Mutational analysis of an antibody Fv designed against type III pantothenate kinase

The target is type III pantothenate kinase (coaX) from Pseudoalteromonas translucida, modelled with this sequence: MKLLIDVGNTSLKAKLWQNEQVQACDLNNLPWHAITHVIYACVGRSELLNAILAQAAFNSISCFEAKVTKTLGGLTCAYEHFNNLGIDRWLALIASFTLYPNKACIVVDAGTATTIDVLNCDGQHLGGWILPGLDLMTRSLTQNTQRVFDDENTPFTNQLGINTPNGLKNGALVATIGAINQAKPYLNDKNTQIIFAGGYGSLLQQQFKESIFDPMLVIKGLNYWYELDENSNKL

The starting antibody Fv has these heavy (HC) and light (LC) variable domains: VH: EVQLVQSGAEVKKPGSSVKVSCKASGGTFSSYAISWVRQAPGQGLEWMGVIIPIFGTANYAQKFQGRVTITADESTSTAYMELSSLRSEDTAVYYCARDYYDRSGYYFDYWGQGTLVTVSS VL: NFMLTQPHSVSESPGKTVTISCTRSSGSIASNYVQWYQQRPGSAPTTVIYEDNQRPSGVPDRFSGSIDSSSNSASLTISGLKTEDEADYYCQSYDSSNHYVVFGGGTKLTVL

The two are predicted to dock like this:
Amino acid sequence: MKLLIDVGNTSLKAKLWQNEQVQACDLNNLPWHAITHVIYACVGRSELLNAILAQAAFNSISCFEAKVTKTLGGLTCAYEHFNNLGIDRWLALIASFTLYPNKACIVVDAGTATTIDVLNCDGQHLGGWILPGLDLMTRSLTQNTQRVFDDENTPFTNQLGINTPNGLKNGALVATIGAINQAKPYLNDKNTQIIFAGGYGSLLQQQFKESIFDPMLVIKGLNYWYELDENSNKL
Amino acid sequence: EVQLVQSGAEVKKPGSSVKVSCKASGGTFSSYAISWVRQAPGQGLEWMGVIIPIFGTANYAQKFQGRVTITADESTSTAYMELSSLRSEDTAVYYCARDYYDRSGYYFDYWGQGTLVTVSS
Amino acid sequence: NFMLTQPHSVSESPGKTVTISCTRSSGSIASNYVQWYQQRPGSAPTTVIYEDNQRPSGVPDRFSGSIDSSSNSASLTISGLKTEDEADYYCQSYDSSNHYVVFGGGTKLTVL
Repeated sequence: MKLLIDVGNTSLKAKLWQNEQVQACDLNNLPWHAITHVIYACVGRSELLNAILAQAAFNSISCFEAKVTKTLGGLTCAYEHFNNLGIDRWLALIASFTLYPNKACIVVDAGTATTIDVLNCDGQHLGGWILPGLDLMTRSLTQNTQRVFDDENTPFTNQLGINTPNGLKNGALVATIGAINQAKPYLNDKNTQIIFAGGYGSLLQQQFKESIFDPMLVIKGLNYWYELDENSNKL
Repeated sequence: EVQLVQSGAEVKKPGSSVKVSCKASGGTFSSYAISWVRQAPGQGLEWMGVIIPIFGTANYAQKFQGRVTITADESTSTAYMELSSLRSEDTAVYYCARDYYDRSGYYFDYWGQGTLVTVSS
Repeated sequence: NFMLTQPHSVSESPGKTVTISCTRSSGSIASNYVQWYQQRPGSAPTTVIYEDNQRPSGVPDRFSGSIDSSSNSASLTISGLKTEDEADYYCQSYDSSNHYVVFGGGTKLTVL
């Protein structure tokens, strides 16, 4: 089985990969004797990641760090300076490309930031947008204005707001929906798949018919990155 | 500031065992590796093994496999080394050391004061 | 496993330069980083060089480390010798094939 590790700015996610499926794991009780590969992506420093890599070495387990490349298999990165693309965005594109072959994709990761990436049916990443995430949108106004306030119990909806918390929350959602809709003209409408990930991915998915929510998209991307990279090195 | 404070000197008979403690303070304990290194009188440094406390399993030098047990207690920030079936050649100063690991390599960045274990008949 | 071989002793006068060698018996010295430790009598070792040639904070720049792939060796060089440099010096490397820490035999530096 493989150990898949995604280190973000604030947290570390670890999952096992076996039988073509993502499985939960407990870092205090990892099955080191059954793990054959550690595949990871890292933004910044993590003492916990370093400990995992050390223990893998003690057990003679090979470790592989995912990197952005200009091309991988049939997938092509839009960025001229491809290393400037966030590794999490690249992994989400790899997963979308692998899971939805021959489909155009709009890939939305709704975390601390909301990222929107456009992938055509030929495997060409056309570029994308970075927006503040829904919480960051609301906090930016409550922290930087004196008359805007929030109610943590007020939901995000797509309705016009008739009080300040509704206006704030619903405005953030509507702006995000609007940005996603603006990605559609870059693609042929036929066979387009919208794919949501991240903490607010389920909420956004509910606003788009025939869209998919995959909370494990980036983690799956780590496995597919390794499989595609390994096949390239075998040639 | 990281400090490693070890238990006091011990006198032991051949065939017995000794357990030396190493209490860490002033830093993260669970995710840093702790090694045990010994030094016989007038001799060099000899690595015995290592543990990463959060994972709880140790890696031992081949020479000590089967005689040494290295453990850690995260709740007390303390590592332990137990050496069994003691012989006179096990007379040494035993050090704990914190291993600094990054993706590039290892080195010992902090050492305990050492614990003298004397094995005499 | 490989061994790290050091001279048993070296001596030199104050103000001069000394070099202590550390030769790896099998495999390349460049395969893993080499560390150097100083141990004064009755004291625990302290790090003077890590990652071949890096100095920890507080270690004087007259301490330097180097790697020579042609002789398969590492070297610790101490310039401007002071009487306080009189100590035992150990090199250390890591055997990544079995995850074993290897120390050199140690070198006694005498400053006359």

The site considered here comprises a helical stretch of the target from Glu47 to Asn59, helical Trp32, and the loop residues Leu27, Asn28, Leu30 and Ser60. Antibody residues are labelled HC or LC, and numbering is sequential along each chain. All structures and binding effects come from computational models of the complex, and none has been measured. The starting Fv, which the models cannot place reliably on the target, is the first running best.

The first variant mutates HC tyrosine 100 to tryptophan, arginine 103 to serine and phenylalanine 108 to leucine, and is predicted to be neutral. These CDR-H3 changes enlarge one aromatic side chain, remove a positive charge and replace a ring with a branched hydrocarbon. The placement remains uncertain, and the starting Fv is kept.

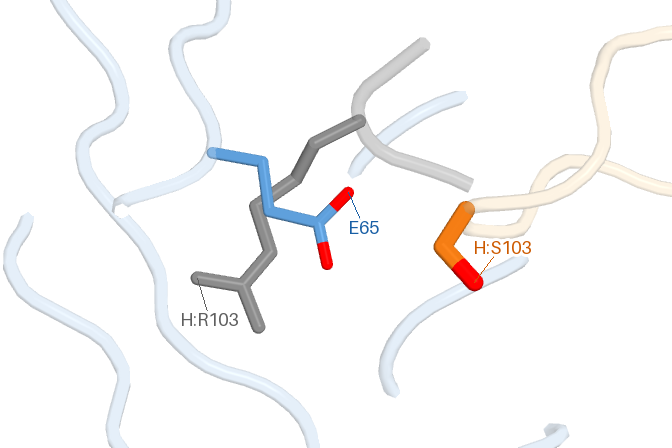
HC arginine 103 to serine is shown near target Glu65, with the earlier Fv superposed on the new pose, the old side chain gray, the new one orange and the target blue. These views use one predicted model apiece and draw its polar contacts as dashes; the text follows the consensus of the predictions, so the two can differ.

Mutating HC valine 50 to phenylalanine and isoleucine 54 to leucine leaves the Fv scoring as poorly as before. Both CDR-H2 positions stay hydrophobic while changing in size or branching. No dependable binding mode emerges, and neither mutation is retained.

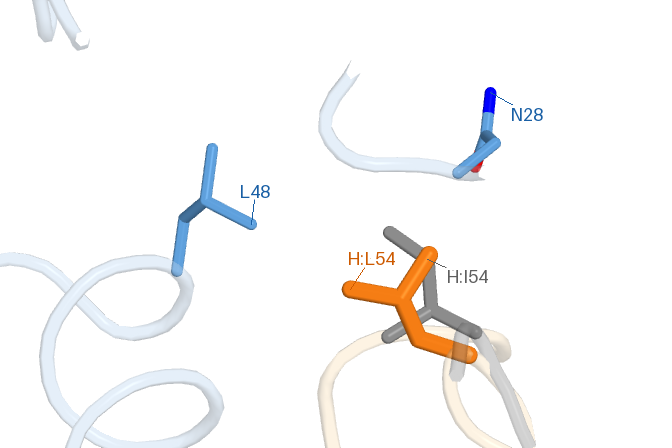
HC isoleucine 54 to leucine is shown with target Asn28 and Leu48.

The next variant combines HC valine 50 to arginine, arginine 103 to serine and phenylalanine 108 to leucine, and scores above the running best. The two CDR-H3 mutations gave no gain alongside HC Trp100, so the difference may lie in adding HC Arg50, keeping HC Tyr100, or both. The complex is still too uncertain for contacts to decide the matter. All three mutations are carried forward.

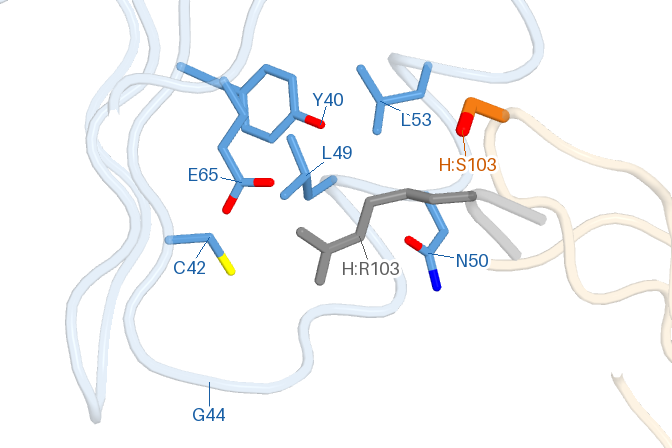
HC arginine 103 to serine is shown among target residues including Tyr40, Leu49, Asn50, Leu53 and Glu65.

Changing HC arginine 50 to isoleucine and asparagine 59 to tyrosine is predicted to be deleterious. CDR-H2 exchanges a charge and a small amide for more hydrophobic groups, but without a reliable structure the loss cannot be traced to either. The running best is unchanged.

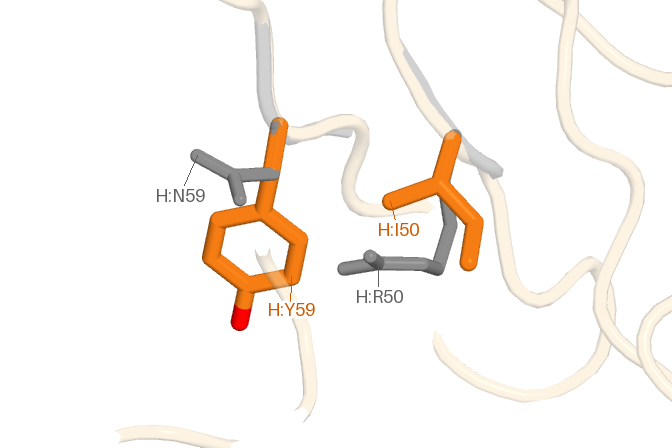
HC asparagine 59 to tyrosine and arginine 50 to isoleucine are shown with the earlier Fv superposed on the new pose and no target residue in range.

A variant with HC arginine 50 to valine, threonine 57 to valine and alanine 58 to proline scores below the running best. Proline restricts the backbone and could disturb CDR-H2, although the variant also loses a charge and a hydroxyl group. There are no trustworthy contacts to separate these effects, and the mutations are dropped.

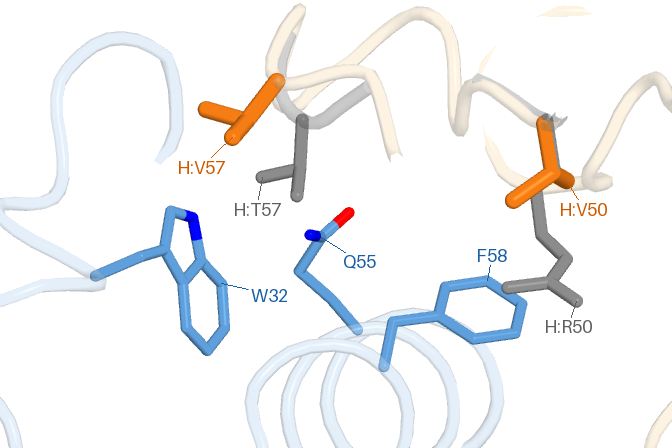
HC threonine 57 to valine and arginine 50 to valine are shown with target Trp32, Gln55 and Phe58, the earlier Fv being superposed on the new pose.

Mutating HC serine 30 to arginine, serine 31 to threonine and tyrosine 106 to phenylalanine is predicted to stabilize the complex greatly. The Fv now adopts a defined position. In CDR-H1, HC Thr31 rests against target Glu47, Leu48 and Ala51, while HC Arg30 has no consistent partner. In CDR-H3, HC Phe106 meets target Ala54 and Phe58. The added methyl of threonine and the missing hydroxyl of phenylalanine plausibly suit this largely nonpolar helical face, although no mutation is tested alone. This variant becomes the running best.

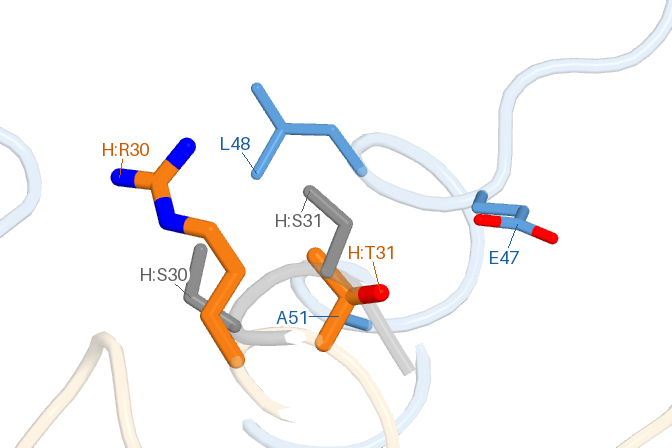
HC serine 31 to threonine and serine 30 to arginine are shown with target Glu47, Leu48 and Ala51.

Together, HC threonine 28 to histidine and phenylalanine 55 to tryptophan are predicted to destabilize the complex severely. In the running best, HC Thr28 hydrogen-bonds to target Glu47, and HC Phe55 nestles among target Leu30, Trp32, Ala51, Ile52 and Gln55. With both side chains enlarged, the Fv no longer has a well-defined position. Disruption of either interaction could be responsible, and neither mutation is kept.

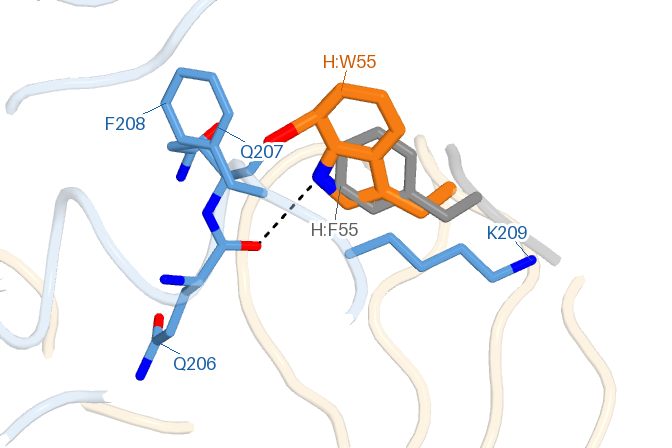
HC phenylalanine 55 to tryptophan is shown with target Gln206, Gln207, Phe208 and Lys209, the earlier Fv being superposed on the new pose.

The single mutation of HC aspartate 102 to asparagine is expected to enhance affinity. Neither residue makes a persistent target contact from this CDR-H3 position, so direct interactions do not explain the gain. The amide preserves size while removing a negative charge, which might influence the loop's conformation or its longer-range electrostatics. HC Asn102 joins the running best.

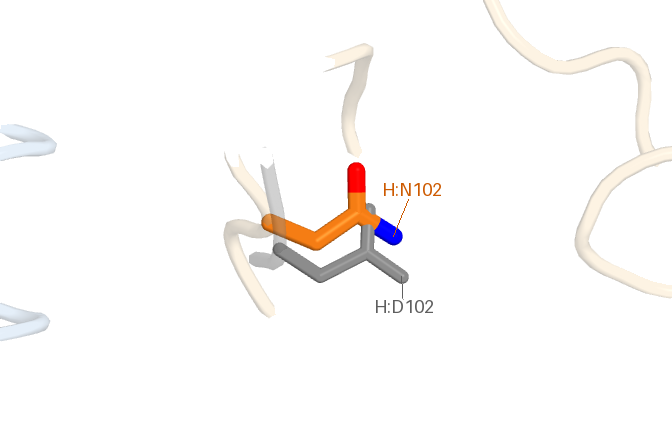
HC aspartate 102 to asparagine is shown with no target residue close enough to draw.

Introduced alone, HC phenylalanine 55 to tryptophan is expected to reduce affinity. The indole keeps the contacts with target Trp32, Ala51, Ile52 and Gln55, reaches Leu30 and hydrogen-bonds to the backbone of Leu27. Elsewhere, HC Arg30 replaces HC Glu74 in bonding to target Asn28, and HC Tyr100 and Phe106 gain contact with target Asn50 and Ala54, respectively. Additional contacts therefore need not mean a better design. The larger ring may fit this hydrophobic patch less comfortably, and HC Phe55 is retained.

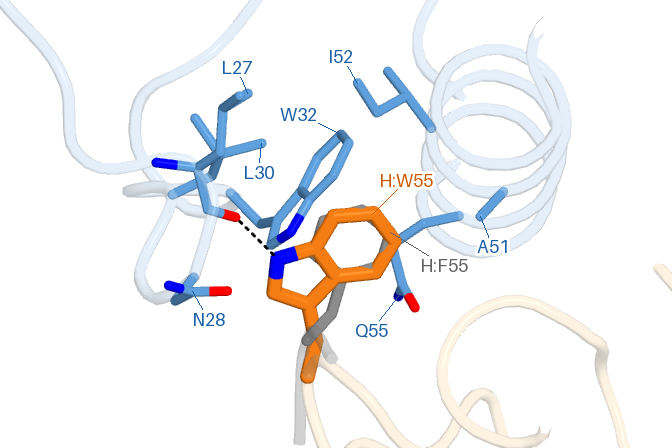
HC phenylalanine 55 to tryptophan is shown with target Leu27, Asn28, Leu30, Trp32, Ala51, Ile52 and Gln55.

Reverting HC arginine 50 to valine, asparagine 102 to aspartate and phenylalanine 106 to tyrosine is predicted to be roughly neutral. HC Val50 contacts target Phe58 as the arginine did, HC Asp102 grazes target Asn50, and HC Tyr106 loses the contact with target Phe58. HC Asn59 gains hydrogen bonds to target Gln55, Asn59 and the Phe58 backbone, while those from HC Thr28 to target Glu47 and HC Glu74 to target Asn28 disappear. These gains and losses may cancel, masking any cost of the restored aspartate. The running best stands.

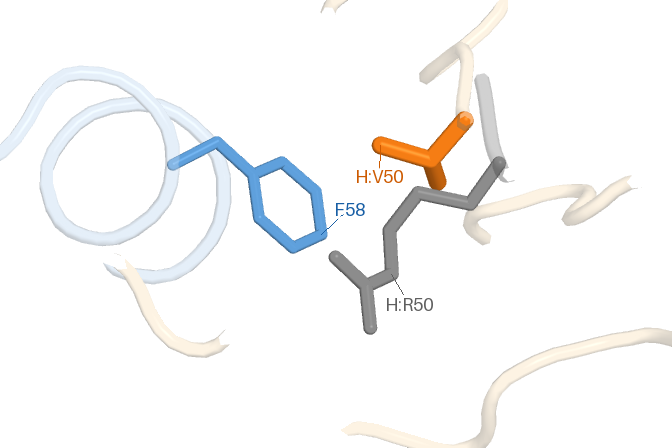
HC arginine 50 to valine is shown with target Phe58.

With HC threonine 31 to serine and arginine 50 to valine, the Fv scores about level with the running best. HC Thr31 sat against target Leu48 and Ala51, whereas the smaller serine only brushes them and Glu47. HC Val50 keeps contact with target Phe58, but HC Ile52 and LC His99 lose it. HC Asn59 again gains hydrogen bonds to target Gln55 and the Phe58 backbone, and HC Arg30 takes over target Asn28 from HC Glu74. New polar interactions may offset the looser packing, and the variant is not adopted.

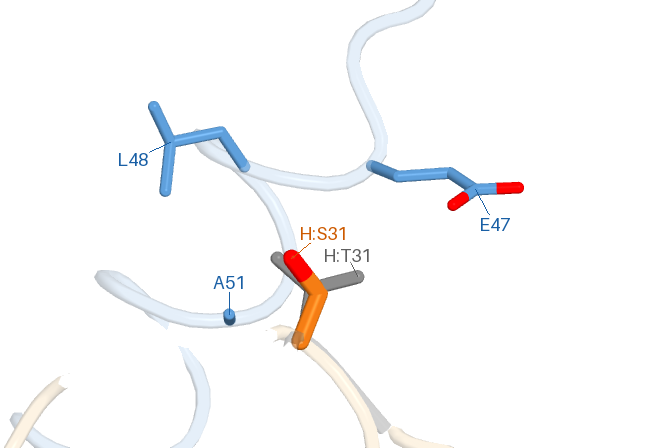
HC threonine 31 to serine is shown with target Glu47, Leu48 and Ala51.

Pairing HC aspartate 99 to glycine with leucine 108 to phenylalanine is predicted to be strongly deleterious. Neither position engages the target steadily in the running best, yet the variant can no longer be placed with confidence. Both lie near the base of CDR-H3, where greater flexibility and a bulkier side chain could reshape the loop. The pair is rejected.

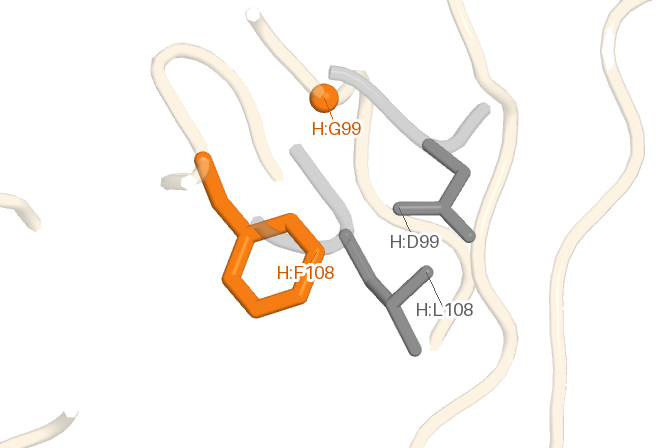
HC aspartate 99 to glycine and leucine 108 to phenylalanine are shown with no target residue in range.

The combination of HC arginine 50 to valine, aspartate 99 to glycine and asparagine 102 to serine is predicted to be beneficial. HC Val50 preserves the contact with target Phe58, and HC positions 99 and 102 still lack steady target partners. HC Asn59 gains hydrogen bonds to target Gln55 and Asn59, and LC Tyr94 now meets target Phe58, while HC Glu74 loses its bond to target Asn28. HC Asn59 has gained bonds in every well-defined complex that restores HC Val50, suggesting that the shorter side chain lets it approach the helix. Because the earlier cases were neutral, valine cannot take sole credit. All three mutations enter the running best.

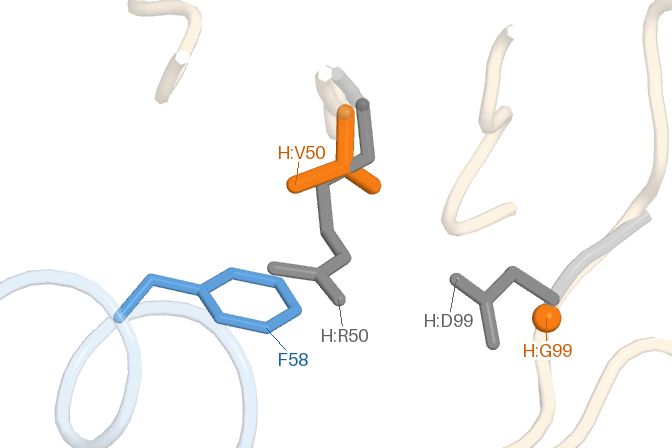
HC arginine 50 to valine and aspartate 99 to glycine are shown with target Phe58.

Mutating HC alanine 33 to valine, serine 103 to arginine and leucine 108 to phenylalanine is expected to leave affinity about the same. HC Val33 adds a contact from CDR-H1 to target Phe58, while the other two positions have no lasting target contact before or after. HC Gly99 and Phe108 coexist here without a net penalty, so their earlier effect appears to depend on the surrounding sequence. The running best is kept.

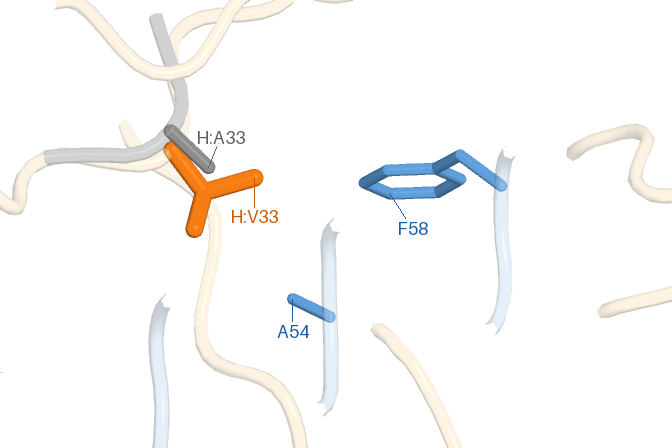
HC alanine 33 to valine is shown with target Ala54 and Phe58.

The best design overall is the variant that brought together HC Val50, Gly99 and Ser102. It differs from the start at HC Arg30, Thr31, Gly99, Ser102, Ser103, Phe106 and Leu108, with the LC unchanged. It scores far above the starting Fv, and its interface is predicted with moderate confidence.

Its sequence is: VH: EVQLVQSGAEVKKPGSSVKVSCKASGGTFRTYAISWVRQAPGQGLEWMGVIIPIFGTANYAQKFQGRVTITADESTSTAYMELSSLRSEDTAVYYCARGYYSSSGFYLDYWGQGTLVTVSS VL: NFMLTQPHSVSESPGKTVTISCTRSSGSIASNYVQWYQQRPGSAPTTVIYEDNQRPSGVPDRFSGSIDSSSNSASLTISGLKTEDEADYYCQSYDSSNHYVVFGGGTKLTVL

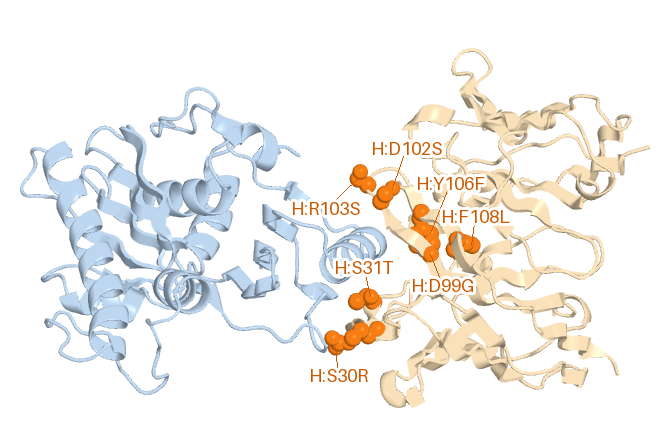
The whole complex is shown with the target pale blue, the Fv pale orange and the side chains that differ from the start as orange spheres.

The predictions favor a binder that covers the target helix with hydrophobic side chains. HC Phe55 occupies the patch around target Leu30, Trp32 and Ile52, with HC Ile54 against target Leu27 and HC Thr31 against target Leu48 and Ala51. HC Tyr101 lies along target Leu53, Ala54 and Ala57. Target Phe58 is surrounded by aliphatic HC Val50 and Ile52 and by the rings of HC Phe106, LC Tyr94 and LC His99. Polar groups complete the interface: HC Arg30 hydrogen-bonds to target Asn28, the HC Tyr101 backbone to target Asn50, HC Asn59 to target Gln55, Asn59 and the Phe58 backbone, and LC His99 to target Ser60 and the Ala57 backbone.

Most of these preferences are inferred from modelled contacts or grouped mutations. The two isolated by single mutations favor phenylalanine over tryptophan at HC 55 and uncharged asparagine over aspartate at HC 102, where the best design carries serine, also uncharged. The predictions thus favor keeping a compact hydrophobic residue at HC 50 and an amide at HC 59, avoiding extra bulk at HC 55 and negative charge at HC 102, and judging changes at the base of CDR-H3 in the context of the whole sequence.